# Side-chain changes in a nanobody against an ornithine acetyltransferase

A surface rich in glycine and alanine poses a chemical problem: it offers few side chains to grip, and its exposed backbone and scattered charges must give up water when a partner covers them. Such a surface, formed by helices and adjoining loops, was the site here. The target was the bifunctional ornithine acetyltransferase/N-acetylglutamate synthase of a Chloroflexota bacterium, possibly a single domain of it, and the binder was a nanobody. All structures and outcomes were computed, with a model's score for the predicted interface standing in for an assay.

Target sequence: MITVRVGGAASHSEASLAARSVASSSLVKTAIHGGDPNWGRIVCALGYSGAEMAIDRLHLSIGGMVVFERGGGVEVDLGAVRHAFEQPEIEIVATLGIGDGIAEAWGCDLSEEYVRINADYTT

Starting nanobody: QVQLVESGGGSVQAGGSLRLSCAASGYTSSIGFVGWFRQAPGKEREGVAALFMIGGRAYYADSVKGRFTVSLDNAKNTVYLQMNSLKPEDTALYYCAAYDDDGSESSPSSGQLYWGQGTQVTVSA

Predicted structure:
């Protein structure tokens, strides 16, 4: 399960738009399932949500590890990130840098059948 | 892969305007966003603006909001940064970068920033 927490939005409504966009993104879910701390897919989902954000103050973490800040990706310890991705719940936290709006959203993990098929047949 | 070439930098007095270009070539169909970054002497590189390809939304750093505008010319695969009301503190080497992700499930090789060479902007008082 993926939990998305958005803070620093212009309003609660905008935080909800951002959180739902990330939580519903199939590209984000696929990256998380593959053990890929892909901050770019998260940034794209935020940018598509319509929520206002200050690109120089955007801050992202996955499983407690910072992966993006100040407009760029941050190098992460892949072992620590893989350990976090093995947990039954993975948390994504995004801070938009605008105001004090907050929201949460939840994404369904890829189905167990989808996960087994990917693991068995993926390149 | 994606190749980026910046142009349009130069010297201008405070209050003036410049327009930077970031021409993209190569395989560009999977670019998610293009960002503009700058690095002043002795400082870390900072994000200035970003343009998201789907929906065309633009985002800015507070220090440039209202003065800078990012736009896209699809026909030329070129992203522009229009810089108005320039200030001496805008002096920096300006880079464009593209986030390219073809949506593959391949682990870590997907989703990289590709950088241009940079173009110098100098704003005198």
């Amino acid at each position: 399960m993926i939990t998305v927490r958005v803070g620093g939005a212009a309003s609660h409504s905008e935080a909800s738009l951002a959180a739902r966009s990330v939580a519903s993104s199939s590209l984000v879910k696929t990256a998380i399932h593959g053990g890929d701390p892909n901050w770019g897919r998260i940034v794209c989902a935020l940018g598509y949500s319509g929520a206002e954000m200050a690109i120089d103050r955007l801050h992202l973490s996955i499983g407690g590890m910072v992966v993006f800040e100040r407009g760029g990706g941050v190098e992460v310890d892949l072992g620590a990130v893989r350990h976090a991705f093995e947990q039954p719940e993975i948390e994504i936290v995004a801070t938009l840098g605008i105001g004090d709006g907050i929201a949460e959203a939840w994404g369904c993990d890829l189905s167990e059948e989808y996960v087994r098929i990917n693991a068995d047949y993926t390149t | 892969q994606v190749q980026l070439v910046e142009s349009g930098g130069g010297s201008v007095q405070a209050g003036g305007s410049l327009r930077l270009s970031c021409a993209a070539s190569g395989y560009t169909s999977s670019i998610g966003f293009v960002g503009w970054f700058r690095q002043a002497p002795g400082k870390e590189r900072e994000g200035v603006a970003a343009l998201f390809m789907i929906g065309g939304r633009a985002y800015y750093a507070d220090s440039v909001k209202g003065r800078f505008t990012v736009s896209l010319d699809n026909a030329k695969n070129t992203v522009y940064l229009q810089m108005n009301s320039l200030k001496p503190e805008d002096t920096a080497l300006y880079y464009c970068a593209a986030y390219d992700d073809d949506g593959s499930e391949s682990s870590p090789s997907s989703g990289q920033l590709y950088w241009g060479q940079g173009t110098q902007v100098t704003v005198s008082a």

Residues are numbered sequentially along each chain, without an antibody numbering scheme. In the starting model, the binder's F33 in CDR1 and F52, I54 and Y59 in CDR2 lay against the target stretch from V43 to M53. CDR3 reached the target's T30 and N38 through R41, while framework residues met the loops. Each variant was made from the best design so far, called the reference, and compared with it.

Variant 1. F52L left predicted binding about the same. The phenylalanine in CDR2 had rested on the target's V43, C44, G47, Y48 and M53, whereas the smaller leucine retained only G47. The binder's F33 gained contact with target W39, which may have offset the loss. The aromatic ring thus appeared dispensable despite its broad contact, and the starting design remained the reference.

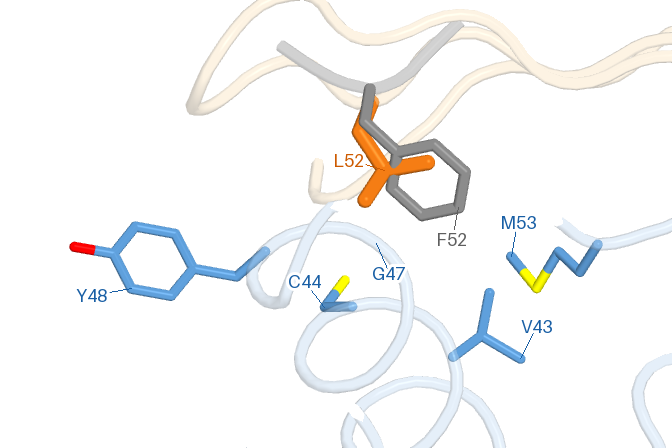
F52L beside target V43, C44, G47, Y48 and M53, with the old side chain in gray, the new one in orange and target residues in blue. The close-ups each come from a single predicted structure, whose polar contacts are dashed; a bond that most other predictions lack is treated as absent in the text.

Variant 2. Y59F+G111T was far superior by the score. In CDR2, phenylalanine kept the tyrosine's packing on target G47, E52 and M53 but gave up its hydrogen bonds to the backbone of G47 and A51. The binder's R57 now bonded to that A51 backbone, although its K65 lost a salt bridge to target E52. In CDR3, G111 had only grazed target N38; threonine packed on N38 and W39 and formed hydrogen bonds to N38 and the backbone of W39 and G40. A small polar side chain plausibly suited this rim, but neither change was tested alone. Both were carried into the new reference.

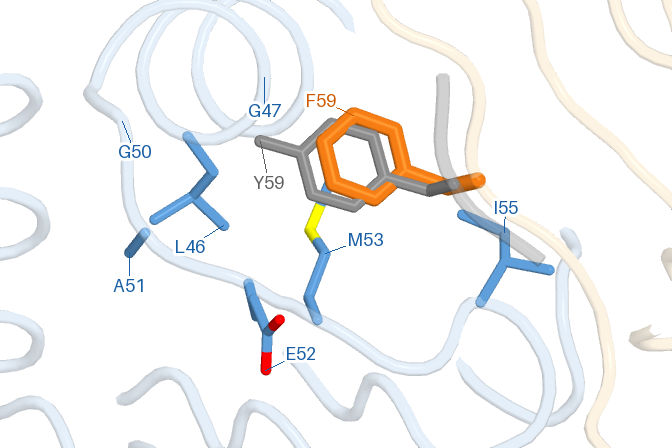
Y59F, shown with target G47, G50, A51, E52, M53 and I55.

Variant 3. The calculation was essentially indifferent to D101S+P108R, both in CDR3. Serine gave up the aspartate's salt bridge to target R41, and arginine, like the proline before it, made only glancing contact near target D36 and L78. A close approach of like charges, binder D62 and target D56, also disappeared. Either the salt bridge was worth little or its loss was compensated. Neither change was kept.

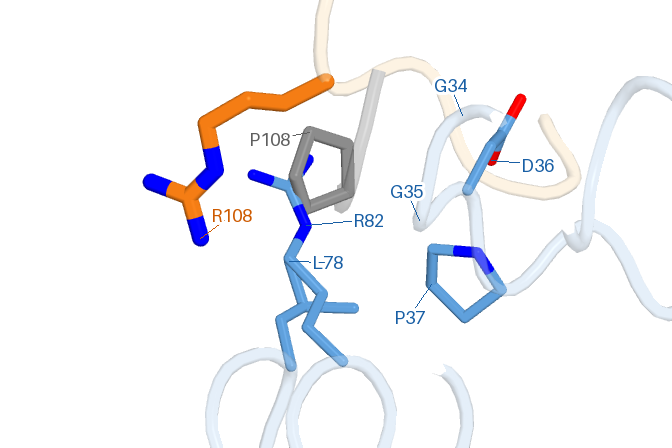
P108R near target G35, D36, P37, L78 and R82.

Variant 4. F52Y made predicted binding far weaker. The model produced no reliable pose, so the new contacts could not be read. Phenylalanine had occupied a largely nonpolar patch formed by target V43, C44, G47, Y48 and M53, and tyrosine differs from it by just a hydroxyl group. Since leucine had been tolerated, the likely difficulty was the added length or the burial of a polar group without a partner. The reference retained F52.

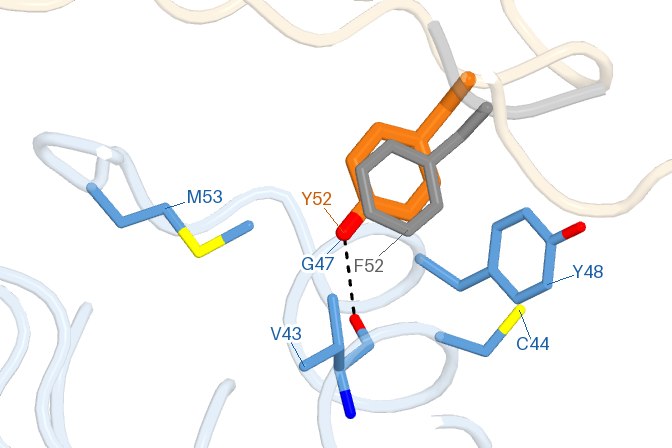
F52Y and target V43, C44, G47, Y48 and M53.

Variant 5. F59Y+E105S was disfavored by the calculation. The restored tyrosine regained its hydrogen bonds to the backbone of target G47 and A51, while the binder's R57 lost its own to A51, suggesting competition for the same backbone. In CDR3, serine largely withdrew from target T30, on which E105 had packed, and binder T111 lost its bonds to target N38 and W39. Either change could have been responsible, and both were discarded.

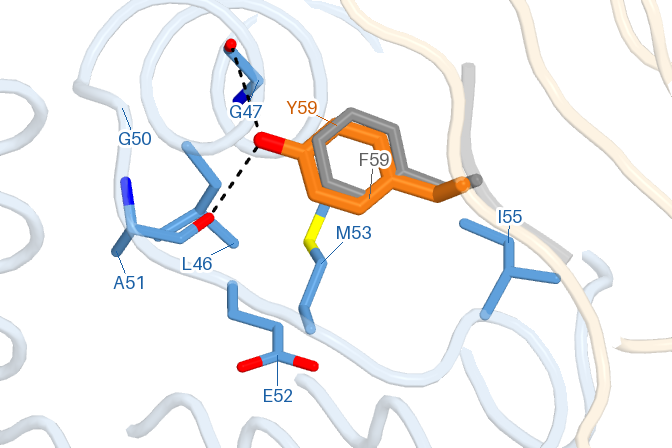
F59Y among target G47, G50, A51, E52, M53 and I55.

Variant 6. G32S+S110F was inferior by the score. Position 32 in CDR1 remained at the fringe of target C44 and Y48 with either residue. In CDR3, a hydrogen bond from S110 to target D36 was exchanged for phenylalanine packing on P37. The ring may have been poor compensation beside a charged loop residue, or serine may have restricted a backbone shape that glycine allowed. The reference was unchanged.

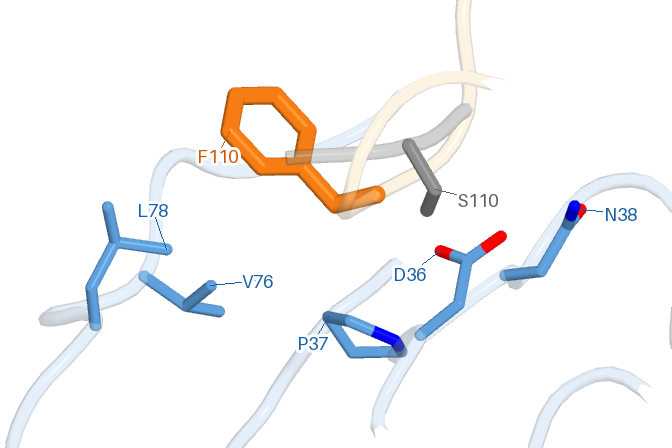
S110F beside target D36, P37, N38, V76 and L78.

Variant 7. With S107F, predicted binding was stronger. This CDR3 serine had skimmed target D36, and the phenylalanine only skimmed G34. Elsewhere, binder K65 recovered its salt bridge to target E52, but binder T111 lost its hydrogen bonds to N38 and W39 and its packing on W39. The gain belonged to this single change, yet the contacts did not readily explain it. The variant became the reference.

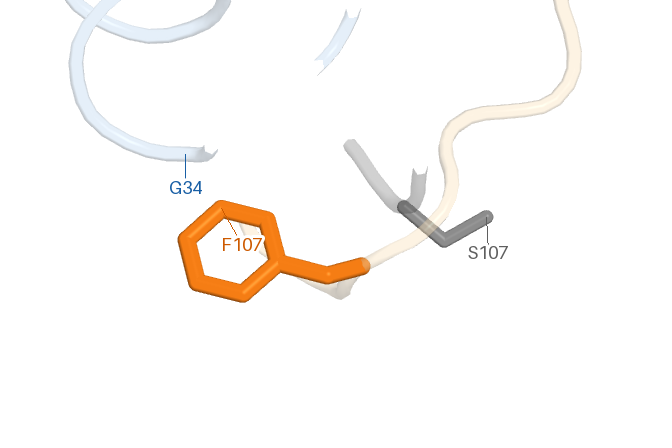
S107F near target G34.

Variant 8. F59Y+Q112K was strongly disfavored by the calculation. Neither glutamine nor lysine at CDR3 position 112 held a lasting contact with the target. Tyrosine again bonded to the backbone of target G47 and A51, and binder R57 again lost its bond to A51. Taken with variants 2 and 5, this suggested that position 59 was better without the hydroxyl, although an indirect effect of the lysine could not be excluded. Neither change was retained.

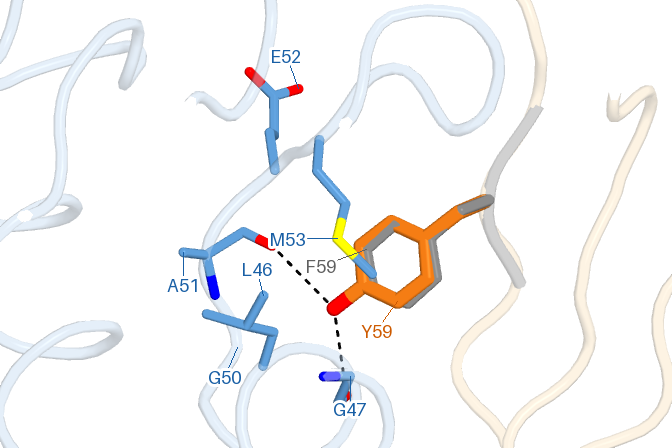
F59Y with target L46, G47, G50, A51, E52 and M53.

Variant 9. S104G proved far inferior by the score. The backbone of this CDR3 serine had formed a hydrogen bond to target R41, whereas glycine made only marginal contact with T30 and R41. A backbone hydrogen bond between binder Y60 and target I55 was also lost. Glycine has the same backbone groups but much more freedom, so the serine probably helped hold the loop in shape. S104 stayed.

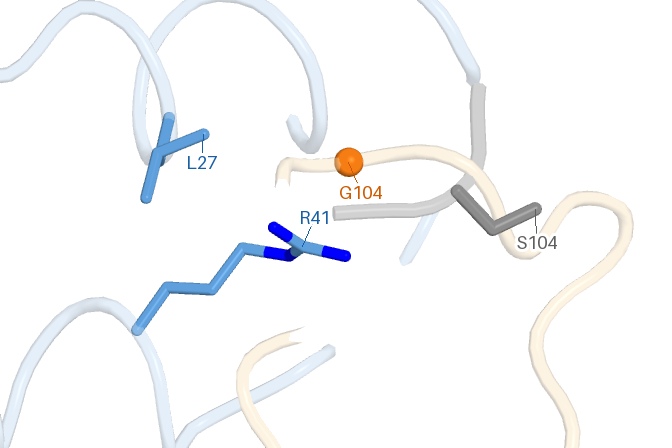
S104G near target L27 and R41.

Variant 10. Predicted binding was much weaker for F59P+Y99T. No dependable pose emerged. The changes removed two rings at once: F59 from target G47, E52 and M53, and the CDR3 residue Y99, which had covered target G40 and C44 and bonded to N38. Proline may also have distorted the CDR2 strand. The two effects could not be separated, and the variant was set aside.

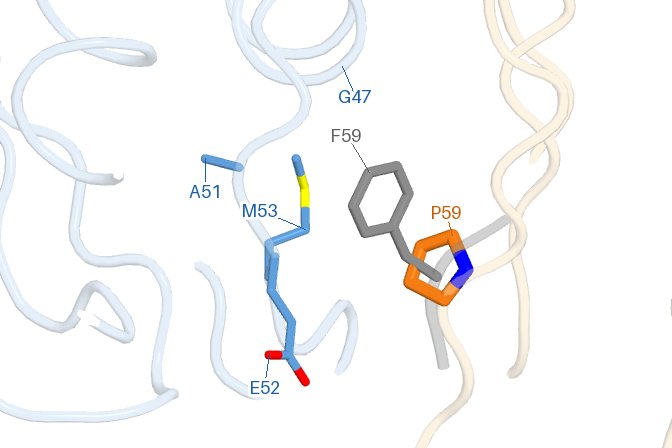
F59P and target G47, A51, E52 and M53.

Variant 11. The calculation disfavored D101Y+T111M. Tyrosine packed on target L27, R41 and C44 but could not preserve the salt bridge to R41. Methionine reached target P37, W39, V67 and V76 and made a backbone hydrogen bond to W39, where threonine had been only just in contact with N38. A broader footprint therefore did not ensure improvement, perhaps because bulky groups fitted poorly around the target's polar N38 and R41. Both changes were dropped.

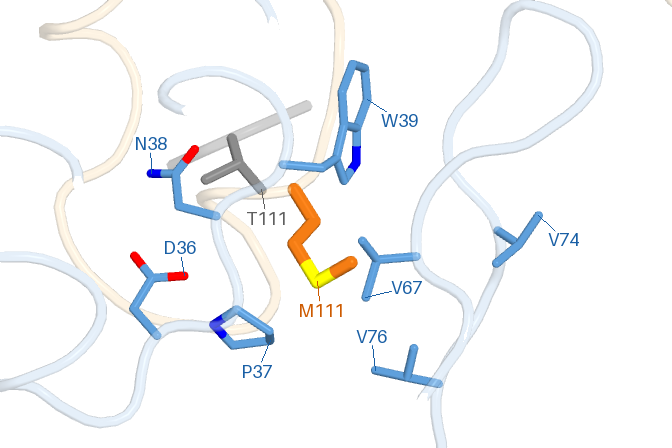
T111M among target D36, P37, N38, W39, V67, V74 and V76.

Variant 12. Y99I was far inferior by the score. Isoleucine still packed on target G40 and C44 but could not make the hydrogen bond to N38. The binder also lost the packing of D101 on target R41 and the backbone bond from Y60 to target I55. Nonpolar contact alone seemed insufficient here; tyrosine probably served by laying a flat ring on the helix and placing a hydroxyl beside N38. The reference kept Y99.

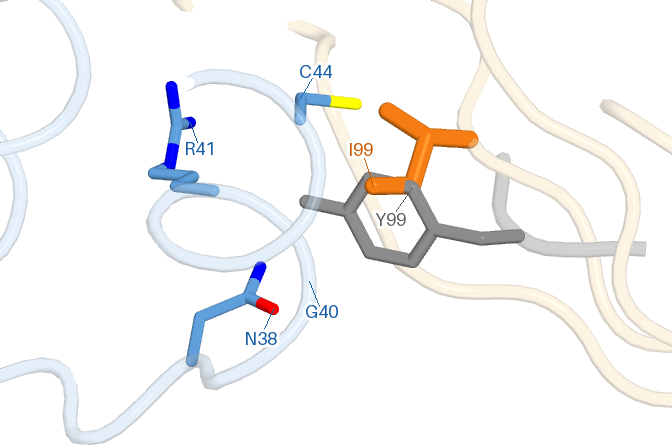
Y99I beside target N38, G40, R41 and C44.

Variant 13. A50L+D101F gave much weaker predicted binding. In CDR2, leucine packed on target I55 as alanine had, adding bulk without a new partner. F101 lay on target C44 and abandoned R41. Some contacts appeared elsewhere, including a backbone bond from binder I54 to target Y48, but the bonds from binder Y60 to target I55 and from binder Y99 to target N38 were lost. Crowding at either position may have shifted the interface, and neither change was kept.

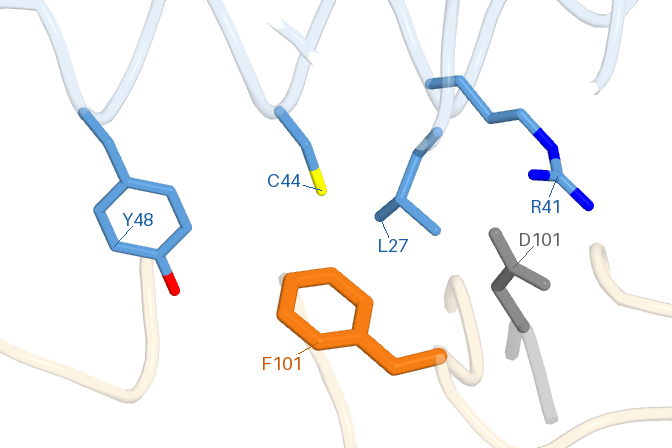
D101F with target L27, R41, C44 and Y48.

Variant 14. R57L+F107W was inferior by the score. The CDR2 arginine had packed on target G50, bonded to the backbone of G50 and A51, and formed a salt bridge with E52. Leucine could supply none of the polar interactions and only brushed G47 and Y48. Tryptophan gained packing on target D36, P37 and L78. The loss of the arginine's network was a plausible cause, though the larger ring may also have been unsuitable. The reference stood.

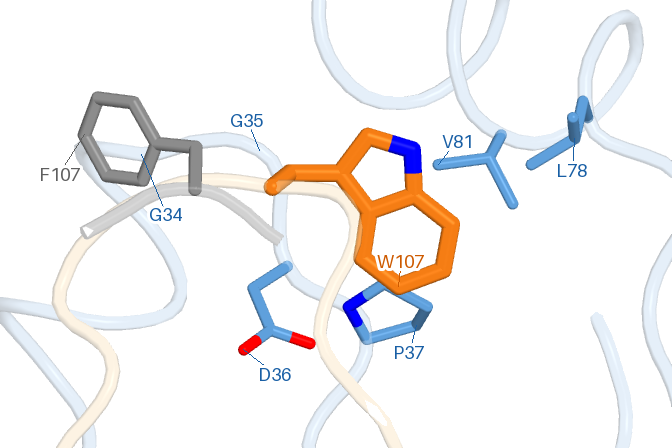
F107W beside target G34, G35, D36, P37, L78 and V81.

Variant 15. F52M+L113Q was favored by the calculation. Methionine packed on target G47 and Y48, fewer partners than phenylalanine had reached. In CDR3, glutamine kept the leucine's contact with target W39, and binder T111 regained its hydrogen bond to N38. A flexible nonpolar chain may have fitted the helix more easily, or an amide may have suited the edge of W39, but neither change could be credited alone. Both were carried forward.

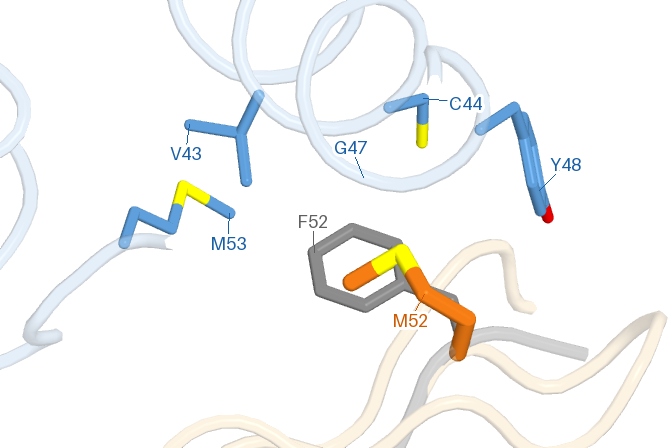
F52M against target V43, C44, G47, Y48 and M53.

Variant 15 was the best design overall. It carried F52M+Y59F+S107F+G111T+L113Q, was far superior to the start by the score, and had a confidently predicted interface, in which binder F107 now packed on target T30, H33 and G34.

Final nanobody: QVQLVESGGGSVQAGGSLRLSCAASGYTSSIGFVGWFRQAPGKEREGVAALMMIGGRAFYADSVKGRFTVSLDNAKNTVYLQMNSLKPEDTALYYCAAYDDDGSESFPSSTQQYWGQGTQVTVSA

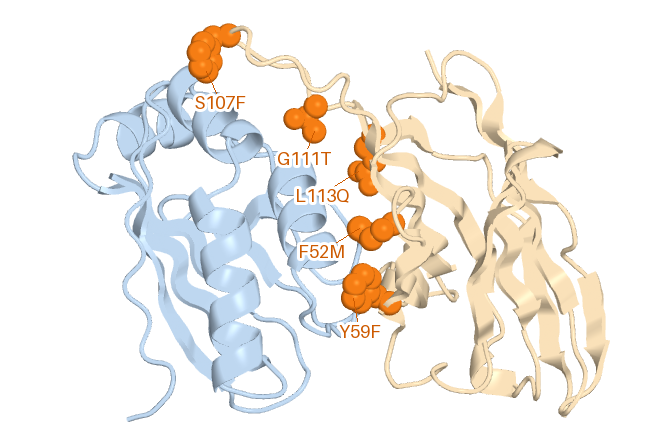
The final complex, with the target in pale blue, the binder in pale orange and side chains that differ from the start as orange spheres.

For this target, the predictions favored nonpolar cover over the helix from V43 to Y48, with polar partners at its edges. On the binder, this meant F33 against the helix, methionine, phenylalanine or leucine at 52, and tyrosine at 99 to reach target N38. Serine at 104 was preferred to glycine, and phenylalanine at 107 to serine. With less certainty, because they were tested in pairs, the predictions favored phenylalanine at 59, arginine at 57 facing target G50 through E52, threonine at 111 beside target N38, and glutamine at 113 on target W39. They argued against tyrosine at 52, isoleucine at 99 and glycine at 104, and more tentatively against tyrosine or proline at 59, aromatic rings at 101 or 110, and extra bulk at 50 or 111. Added contact alone was a poor guide, whereas the backbone bond from binder Y60 to target I55 was lost in three of the most disfavored variants and appeared worth preserving.